Substitutions in an antibody Fv against the SgrAlc control protein

A lone tryptophan sits in a loop beside an arginine-rich helix of the SgrAlc control protein from Pseudomonadota, marking the site this antibody Fv is designed to cover. Every structure and binding outcome here comes from computation, not measurement.

Target sequence: MGPTSNFGPVIRSLRQRQRWSQERLAELANLNRTYVGEIERGDVVPSLLTAHKLAVALQTPLSVLIARCEHRATACGSGKPAGN

Starting binder: VH: QVQLVQSGAEVKKPGSSVKVSCKASGGTLSRHVVGWVRQAPGQGLEWVGSVTPIFDTINYARKFQGRVTITADKSSNIAYMELTSLRFEDTAVYYCARDSGYDDPYDISDDEFGMGVWGQGTTVTVSS VL: QSALTQPPSASGSPGQSVTISCTGTYNNIGAYDYISWYQQHAGKVPKLMIFEVSERPSGVPDRFSGSKSGNTASLTVSGLQAEDEADYYCSSIDDDEEIDVFGGGTKLTVL

Structure prediction before any mutation:
């Protein structure tokens, strides 16, 4: 997947941190559960409105969500966490 | 640097209750997953439950359902775990732990979602 | 009684690599990316070594690495050093428990 493929994993990571199901996140974000699943897997690219709904549900500013996507894509320098 | 300081050791009788506190300093609890983990003498780690204060998301391990209450006071930066109907097998060290999630919403370098910060532990001894 | 199965012990000589396994099911390993490894020296509090399957926290040496295949997570410690001698626990979320579970622990001995 391309550089935007990190959005799904970032959302999944934040959701699983809360021990929430995809259904729970969908309810909180006022989204369809199947659509949340598609977003997390990278099957669809969400609109800005949809990304904002997810940000509100996760109480994470949308700018921070985007920064996390960019950070994951560029995590290859000093001072970063690294795992394999 | 975040530190978690727990309340002191307790000696309790069977059938009684214990409430362990966990206070954060140098950081906060409100936006973090705060977990409670115990370790009986010579045994492994065992998850008791967790809270994320800003969401009021509270989860208890099935083994402790009905006997444990986990709370957090966002304003005072203190989390609590109360275990009731104490048994001899509840003798353990009880740890609080916090994930390394956001304190500052603009500092994404702290997005480590495992339990990265641990309290010193509180020994609870159940004896007659 | 742990839902996650680890070997009770593992060993290696200084400089070698050791892999510790953590086997569960789809419902606690396969479906989850929220998988962690903790190191505990005798008498000390646990220390996070790996989170989210393969991510290392700041300050953890890169000779510690994590991976997952199917329903098994693995911790690999390369370049073994004496200070690596400790107990190691995996952790994940379990659908049936609706909370984290730990593996039974692995005592790593450096020969």
């Amino acid at each position: 997947m391309g550089p935007t493929s990190n959005f799904g994993p970032v959302i999944r990571s934040l959701r699983q941190r809360q021990r929430w199901s995809q259904e729970r996140l969908a309810e909180l974000a006022n989204l369809n559960r199947t659509y949340v699943g598609e977003i997390e897997r990278g099957d669809v690219v969400p609109s800005l409105l949809t990304a904002h709904k997810l940000a509100v549900a996760l109480q994470t500013p949308l700018s921070v969500l985007i920064a996390r996507c960019e950070h994951r894509a560029t995590a290859c320098g000093s001072g970063k966490p690294a795992g394999n | 640097q975040v530190q978690l300081v727990q309340s002191g050791a307790e000696v309790k009788k069977p059938g009684s209750s214990v409430k362990v506190s966990c206070k954060a300093s140098g950081g906060t609890l409100s936006r973090h997953v705060v977990g409670w983990v115990r370790q009986a003498p010579g045994q492994g780690l065992e998850w008791v439950g967790s809270v994320t204060p800003i969401f009021d998301t509270i989860n208890y391990a099935r083994k402790f359902q009905g006997r444990v209450t986990i709370t957090a006071d966002k304003s005072s930066n203190i989390a609590y775990m109360e275990l009731t109907s104490l048994r001899f097998e509840d003798t353990a060290v009880y740890y609080c732990a916090r994930d390394s999630g956001y304190d500052d919403p603009y500092d994404i370098s702290d997005d480590e979602f495992g339990m990265g910060v641990w309290g010193q532990g509180t020994t609870v001894t159940v004896s007659s | 009684q742990s839902a996650l199965t680890q070997p009770p012990s593992a060993s290696g000589s200084p400089g070698q690599s050791v892999t510790i396994s953590c086997t569960g099911t789809y419902n606690n390993i396969g479906a989850y990316d929220y998988i962690s490894w903790y190191q505990q020296h005798a008498g000390k509090v646990p220390k996070l070594m790996i989170f989210e399957v393969s991510e290392r926290p700041s300050g953890v040496p890169d000779r510690f690495s994590g991976s997952k295949s199917g329903n098994t997570a693995s911790l690999t410690v390369s370049g073994l050093q004496a200070e690596d001698e400790a107990d190691y626990y995996c952790s994940s979320i379990d659908d049936d428990e609706e909370i984290d579970v730990f593996g039974g622990g692995t005592k790593l001995t450096v020969l």

The prefixes H: and L: mark the binder's heavy and light chains, and unprefixed residues belong to the target. Numbering runs sequentially along each chain and follows no antibody scheme. Each step alters the parent, meaning the best design so far.

1. How does H:Y102F/L:D100L compare with the parent in predicted affinity? It falls short. In the parent, L:Asp100 of CDR-L3 forms a salt bridge with Arg19, while H:Tyr102 has no stable contact. Leucine cannot pair with a charge, which may explain the drop, but the variant's pose is too uncertain to confirm this.

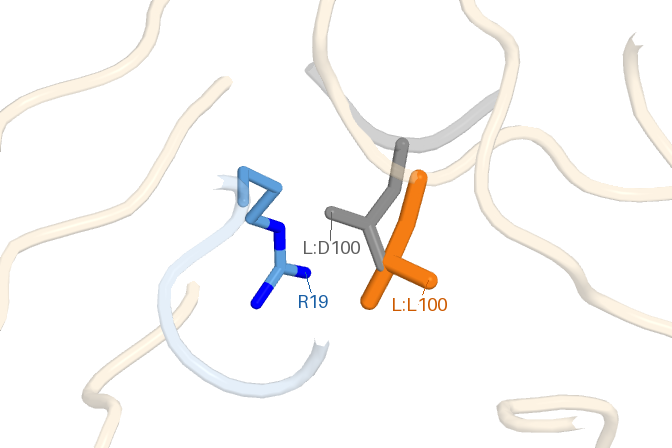
L:D100L beside Arg19, with the old side chain gray, the new one orange and the target blue, as in every close-up. In every panel, a dashed line is a polar contact in that particular model; the description keeps to bonds found in a majority of the models.

2. Is H:T52Y/L:D100S expected to bind better or worse? Far worse. H:Thr52 in CDR-H2 hydrogen-bonds to Gln18 and rests against it. Tyrosine may be too bulky there, and serine removes the charge facing Arg19. With no reliable pose, both explanations remain guesses.

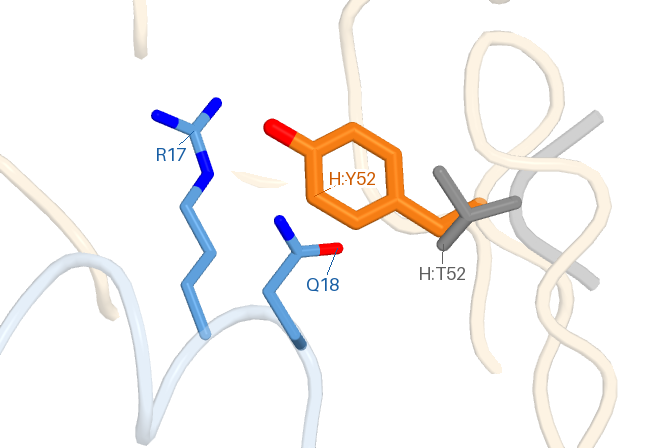
H:T52Y near Arg17 and Gln18.

3. Does L:I93A improve, impair or maintain predicted binding? It likely maintains it. L:Ile93 in CDR-L3 lies against Gln16 and Arg19, and alanine gives up both contacts, suggesting that they contribute little. The parent stays.

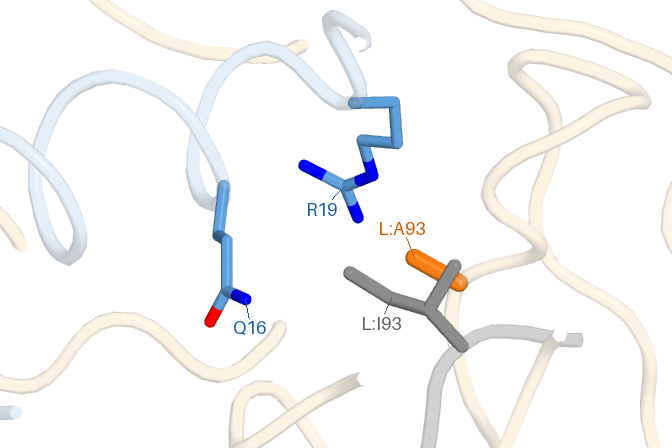
L:I93A near Gln16 and Arg19.

4. How does H:R31Y/H:H32F measure up in modelled affinity? It falls below the parent. In CDR-H1, H:Arg31 hydrogen-bonds to the Gln59 backbone and, through its own backbone, to Arg17, which H:His32 only grazes. Two aromatic rings may suit this polar spot poorly, though the model cannot place the variant with confidence.

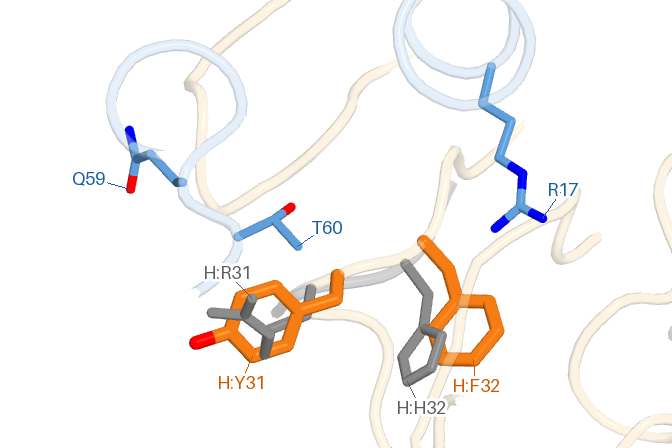
H:R31Y/H:H32F near Arg17, Gln59 and Thr60.

5. Should L:Y32W bind better or worse, according to the model? Better, and it becomes the parent. L:Tyr32 in CDR-L1 lies against Gln16, whereas tryptophan also reaches Arg19. A broad indole suits the flat, charged end of arginine, which probably helps. Elsewhere, H:Val33 moves from Arg17 to Arg19, H:Tyr106 meets Val64, the L:Ala31 backbone bonds to Gln16, and H:Thr52 loses its hold on Gln18.

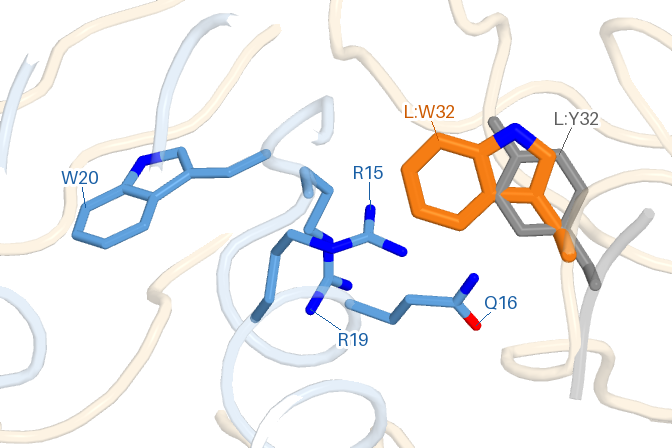
L:Y32W among Arg15, Gln16, Arg19 and Trp20.

6. What is H:F55Y/H:Y106H/L:D33N likely to do to binding? It is predicted to impair it severely. H:Phe55 in CDR-H2 nestles among Gln18, Trp20, Leu58 and Gln59; tyrosine keeps these neighbors and adds a hydrogen bond to the Leu58 backbone. However, H:His106 retains Pro61 without Val64, and L:Asn33 loses the aspartate's salt bridge to Arg12. Either loss, or the cost of burying a hydroxyl, could outweigh the new bond.

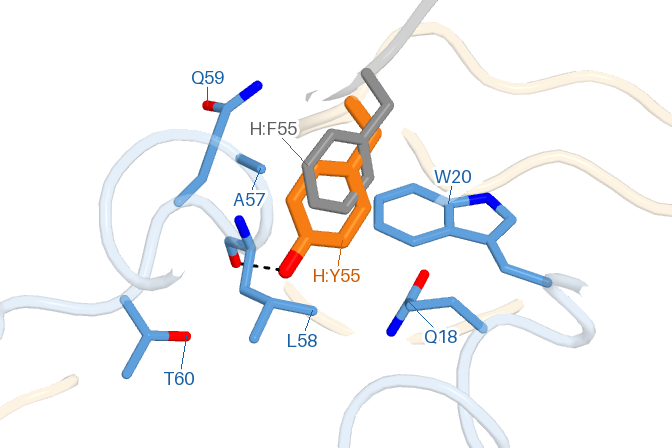
H:F55Y among Gln18, Trp20, Leu58 and Gln59.

7. Where does H:P105R/H:Y106R stand against the parent in predicted affinity? It falls short. In CDR-H3, H:Tyr106 covers Pro61 and Val64, and H:Pro105 brushes them. Neither arginine finds a lasting contact, the pose shifts, and H:Ile108 leaves Ala67. Positive charges seem poorly suited to this nonpolar patch.

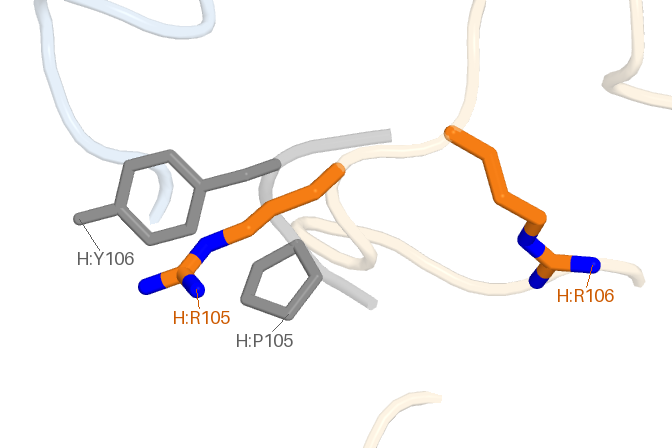
H:P105R/H:Y106R, with the old binder laid onto the new pose and no target residue close enough to draw.

8. Is computed binding better or worse with H:T52L/H:F55S/H:E112W? Much worse. H:Ser55 only skims Gln59, vacating the phenylalanine's niche, and H:Ile54 loses Gln59 too. H:Leu52 remains marginal at Gln18, while H:Trp112 gains contact with Arg17. The missing phenyl ring is the likeliest cause, although this step does not isolate it.

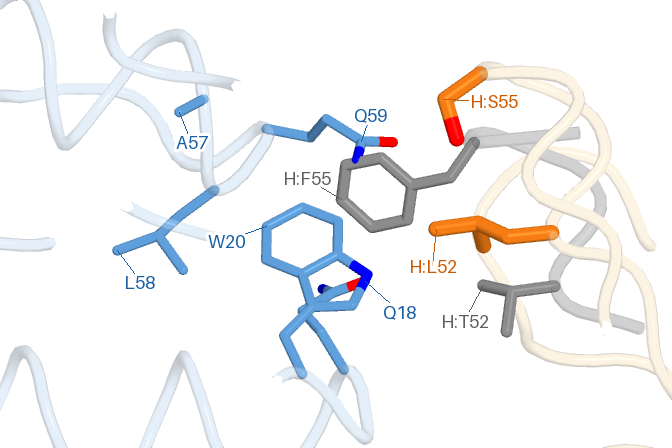
H:T52L/H:F55S near Gln18, Trp20, Leu58 and Gln59.

9. Does H:M115F/L:E52M/L:I93A raise, lower or preserve modelled affinity? It likely lowers it. H:Phe115 in CDR-H3 leans on Arg19, which methionine hardly reached, while L:Ala93 withdraws from it. In CDR-L2, L:Met52 replaces the glutamate's hydrogen bond to Ser13 with simple packing. L:I93A was neutral on the earlier parent, so suspicion falls mainly on the other two substitutions.

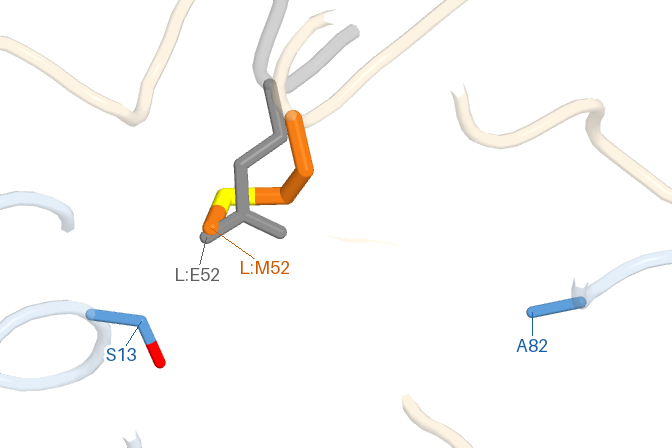
L:E52M near Ser13 and Ala82.

10. How does L:S54L compare in expected affinity? It matches the parent closely. Neither serine nor leucine at this CDR-L2 position engages the target consistently, so the extra hydrophobic surface apparently goes unused. The parent stays.

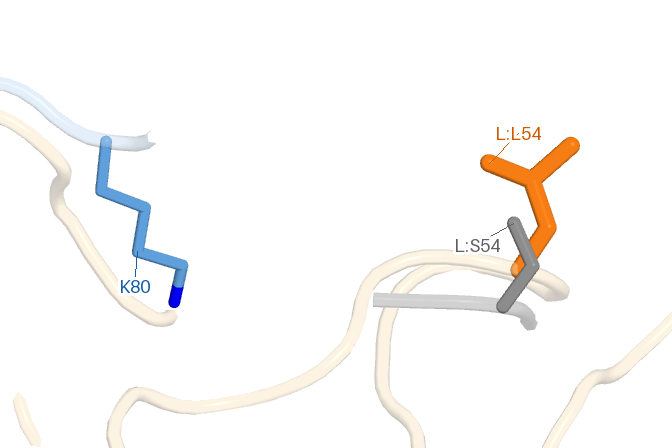
L:S54L near Lys80.

11. Is H:F113Q/L:E98Y predicted to bind better or worse? Better, and both substitutions carry forward. H:Gln113 in CDR-H3 keeps the phenylalanine's contact with Arg17 and turns packing on Ser13 into a hydrogen bond. In CDR-L3, L:Glu98 had hydrogen bonds to Ser21 and a salt bridge to Arg24; tyrosine trades these for packing along Arg19, Trp20 and Ser21. An amide suits serine and a ring can cover the loop, so either change may supply the gain.

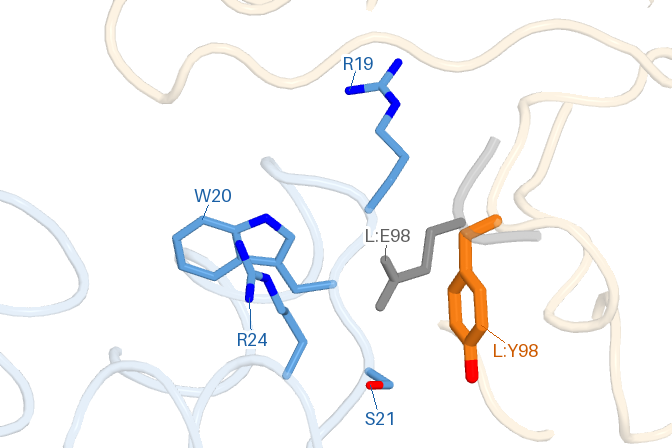
L:E98Y near Arg19, Trp20, Ser21 and Arg24.

12. Would H:T52S/H:F55S improve, impair or maintain binding in the model? It likely impairs it heavily. H:Ser52 gains a hydrogen bond to Gln18. H:Ser55 bonds to Trp20 and still touches it, but loses the ring's contacts with Gln18, Leu58 and Gln59. The pose shifts, bringing H:Ile54 against Trp20. New polar bonds seem a poor replacement for a filled niche.

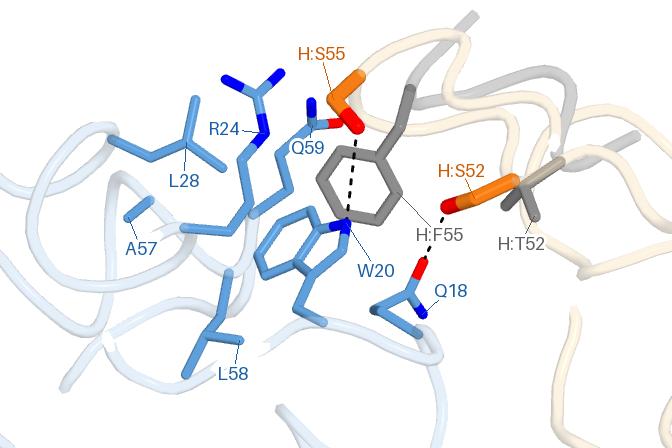
H:T52S/H:F55S near Gln18, Trp20, Leu58 and Gln59.

13. How does H:E112Y/H:M115I/L:E97S compare in computed affinity? It outperforms the parent and replaces it. H:Tyr112 in CDR-H3 lies against Arg17, where glutamate had no stable contact. H:Ile115 remains marginal at Arg19, and position L:97 stays unengaged. The backbones of H:Asp107 and H:Ser109 now bond to Arg68, and H:Ile108 takes over Val64 from H:Tyr106, though H:Asp111 loses a salt bridge to Arg17. The new ring and rearranged loop plausibly help, but no single substitution can be credited.

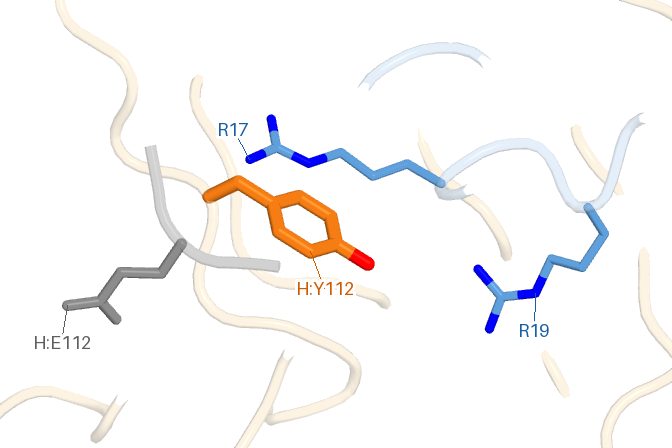
H:E112Y near Arg17 and Arg19.

14. Does the model expect better or worse binding from H:R31N? Far worse. Asparagine, apparently too short, loses the hydrogen bond from H:Arg31 to the Gln59 backbone. The CDR-H3 backbone bonds to Arg68 also vanish, as does the contact of L:Trp32 with Arg19. This suggests that the arginine steadies the wider interface, consistent with step 4.

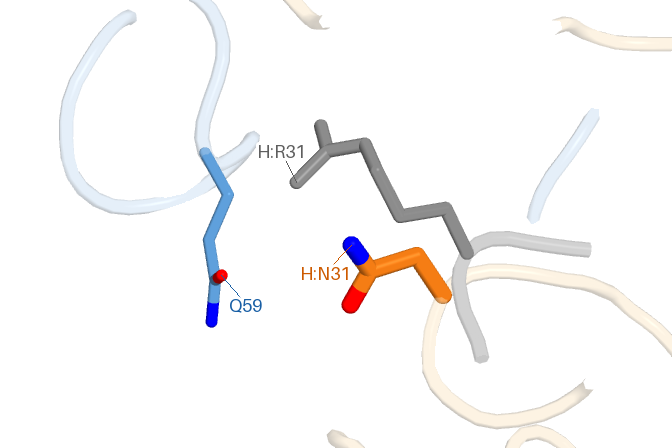
H:R31N beside Gln59.

15. What is the likely effect of H:F55L/L:W32F on predicted binding? A large drop. H:Leu55 keeps Gln18, Trp20 and Gln59 but misses Leu58, and L:Phe32 keeps Gln16 but misses Arg19. H:Ile54 also leaves Gln59. Both replacements are hydrophobic yet smaller, so reach appears to matter at one or both positions.

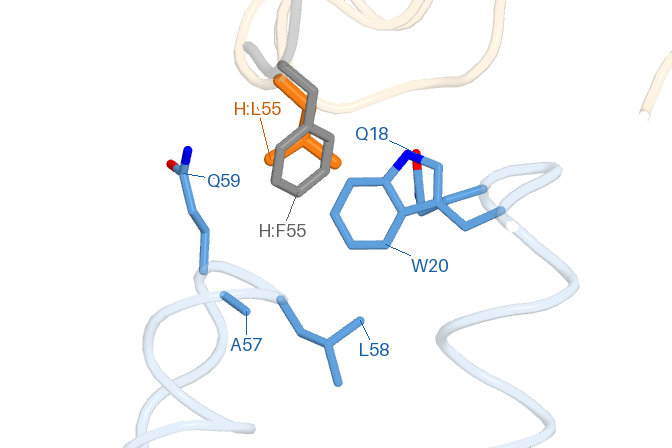
H:F55L among Gln18, Trp20, Leu58 and Gln59.

16. How does H:D110L/L:A31E/L:W32Q fare in modelled affinity? It falls far short of the parent. H:Asp110 in CDR-H3 pairs with Arg17 and rests on Arg68; leucine loses the salt bridge and scarcely reaches Arg68. L:Glu31 drops alanine's backbone bond to Arg12, and L:Gln32 loses Arg19. The pose shifts and the backbone bonds to Arg68 break. Several arginines lose partners together, so the blame cannot be divided.

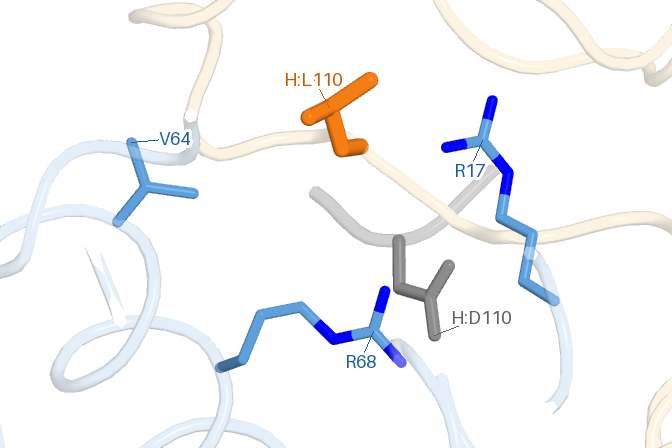
H:D110L near Arg17, Val64 and Arg68.

17. Is L:D100N expected to bind better or worse? Much worse. Asparagine has nearly the shape of aspartate and still hydrogen-bonds to Arg19, but cannot form the salt bridge. The pose shifts, and CDR-H3 loses its backbone bonds to Arg68 and the contact of H:Ile108 with Val64. The negative charge itself appears important, in agreement with steps 1 and 2.

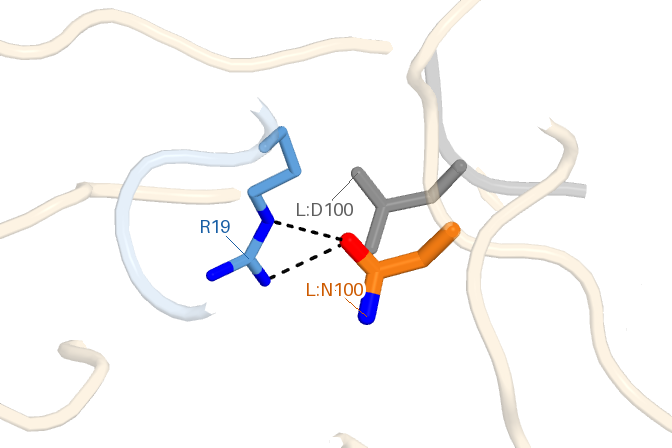
L:D100N beside Arg19.

18. Does H:Y106W/H:D110R improve, impair or maintain predicted binding? It likely impairs it. H:Trp106 touches Pro61 as tyrosine did, gaining no new partner. H:Arg110 forfeits the salt bridge to Arg17 and only grazes Arg68, and the H:Ser109 backbone bond to Arg68 disappears. Reversing the charge near these arginines is the more plausible cause.

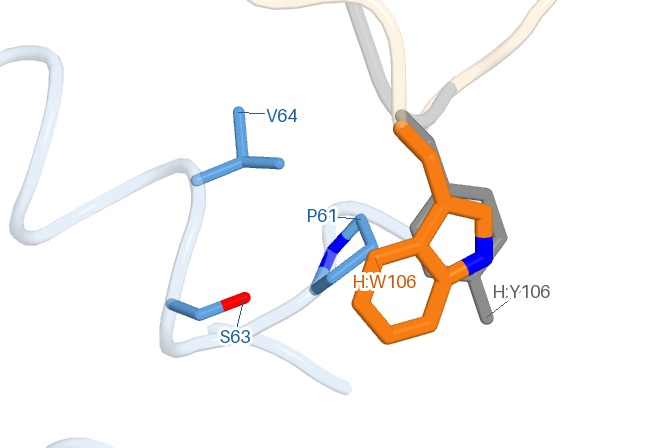
H:Y106W near Pro61, Ser63 and Val64.

The best design is that of step 13, which carries H:E112Y/H:F113Q/H:M115I/L:Y32W/L:E97S/L:E98Y. It is predicted to bind far better than the starting Fv, with a confidently modelled interface.

Final binder: VH: QVQLVQSGAEVKKPGSSVKVSCKASGGTLSRHVVGWVRQAPGQGLEWVGSVTPIFDTINYARKFQGRVTITADKSSNIAYMELTSLRFEDTAVYYCARDSGYDDPYDISDDYQGIGVWGQGTTVTVSS VL: QSALTQPPSASGSPGQSVTISCTGTYNNIGAWDYISWYQQHAGKVPKLMIFEVSERPSGVPDRFSGSKSGNTASLTVSGLQAEDEADYYCSSIDDDSYIDVFGGGTKLTVL

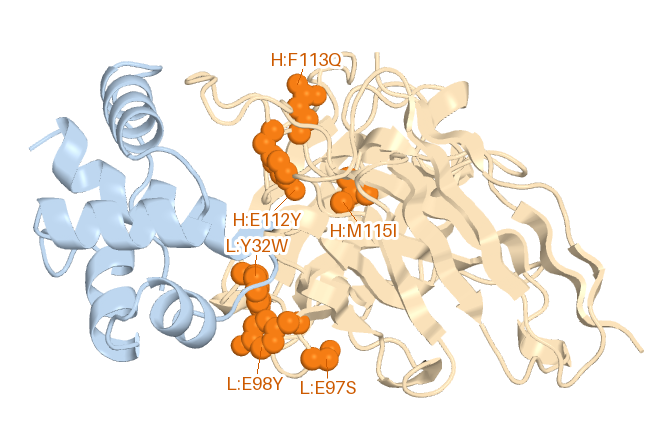
The whole final complex, with the target pale blue, the binder pale orange and side chains that differ from the start as orange spheres.

The predictions favor a binder that meets this target's arginines with both acids and aromatic rings. Arg19 wants aspartate at L:100 and tryptophan at L:32. Arg17 pairs with H:Asp110, and Arg12 with L:Asp33, though these acids were only replaced alongside other residues. Tyrosines at H:112 and L:98 and glutamine at H:113 belong to favored combinations.

The predictions also favor a long arginine at H:31 reaching the Gln59 backbone, phenylalanine at H:55 between Trp20 and Leu58, and nonpolar cover from H:Tyr106 and H:Ile108 over Pro61, Val64 and Ala67. Positions L:54 and L:93 tolerate the substitutions tried. The changes to avoid are neutralizing or reversing the paired acids, shortening H:Arg31, shrinking the rings at H:55 and L:32, and placing arginines over the nonpolar patch.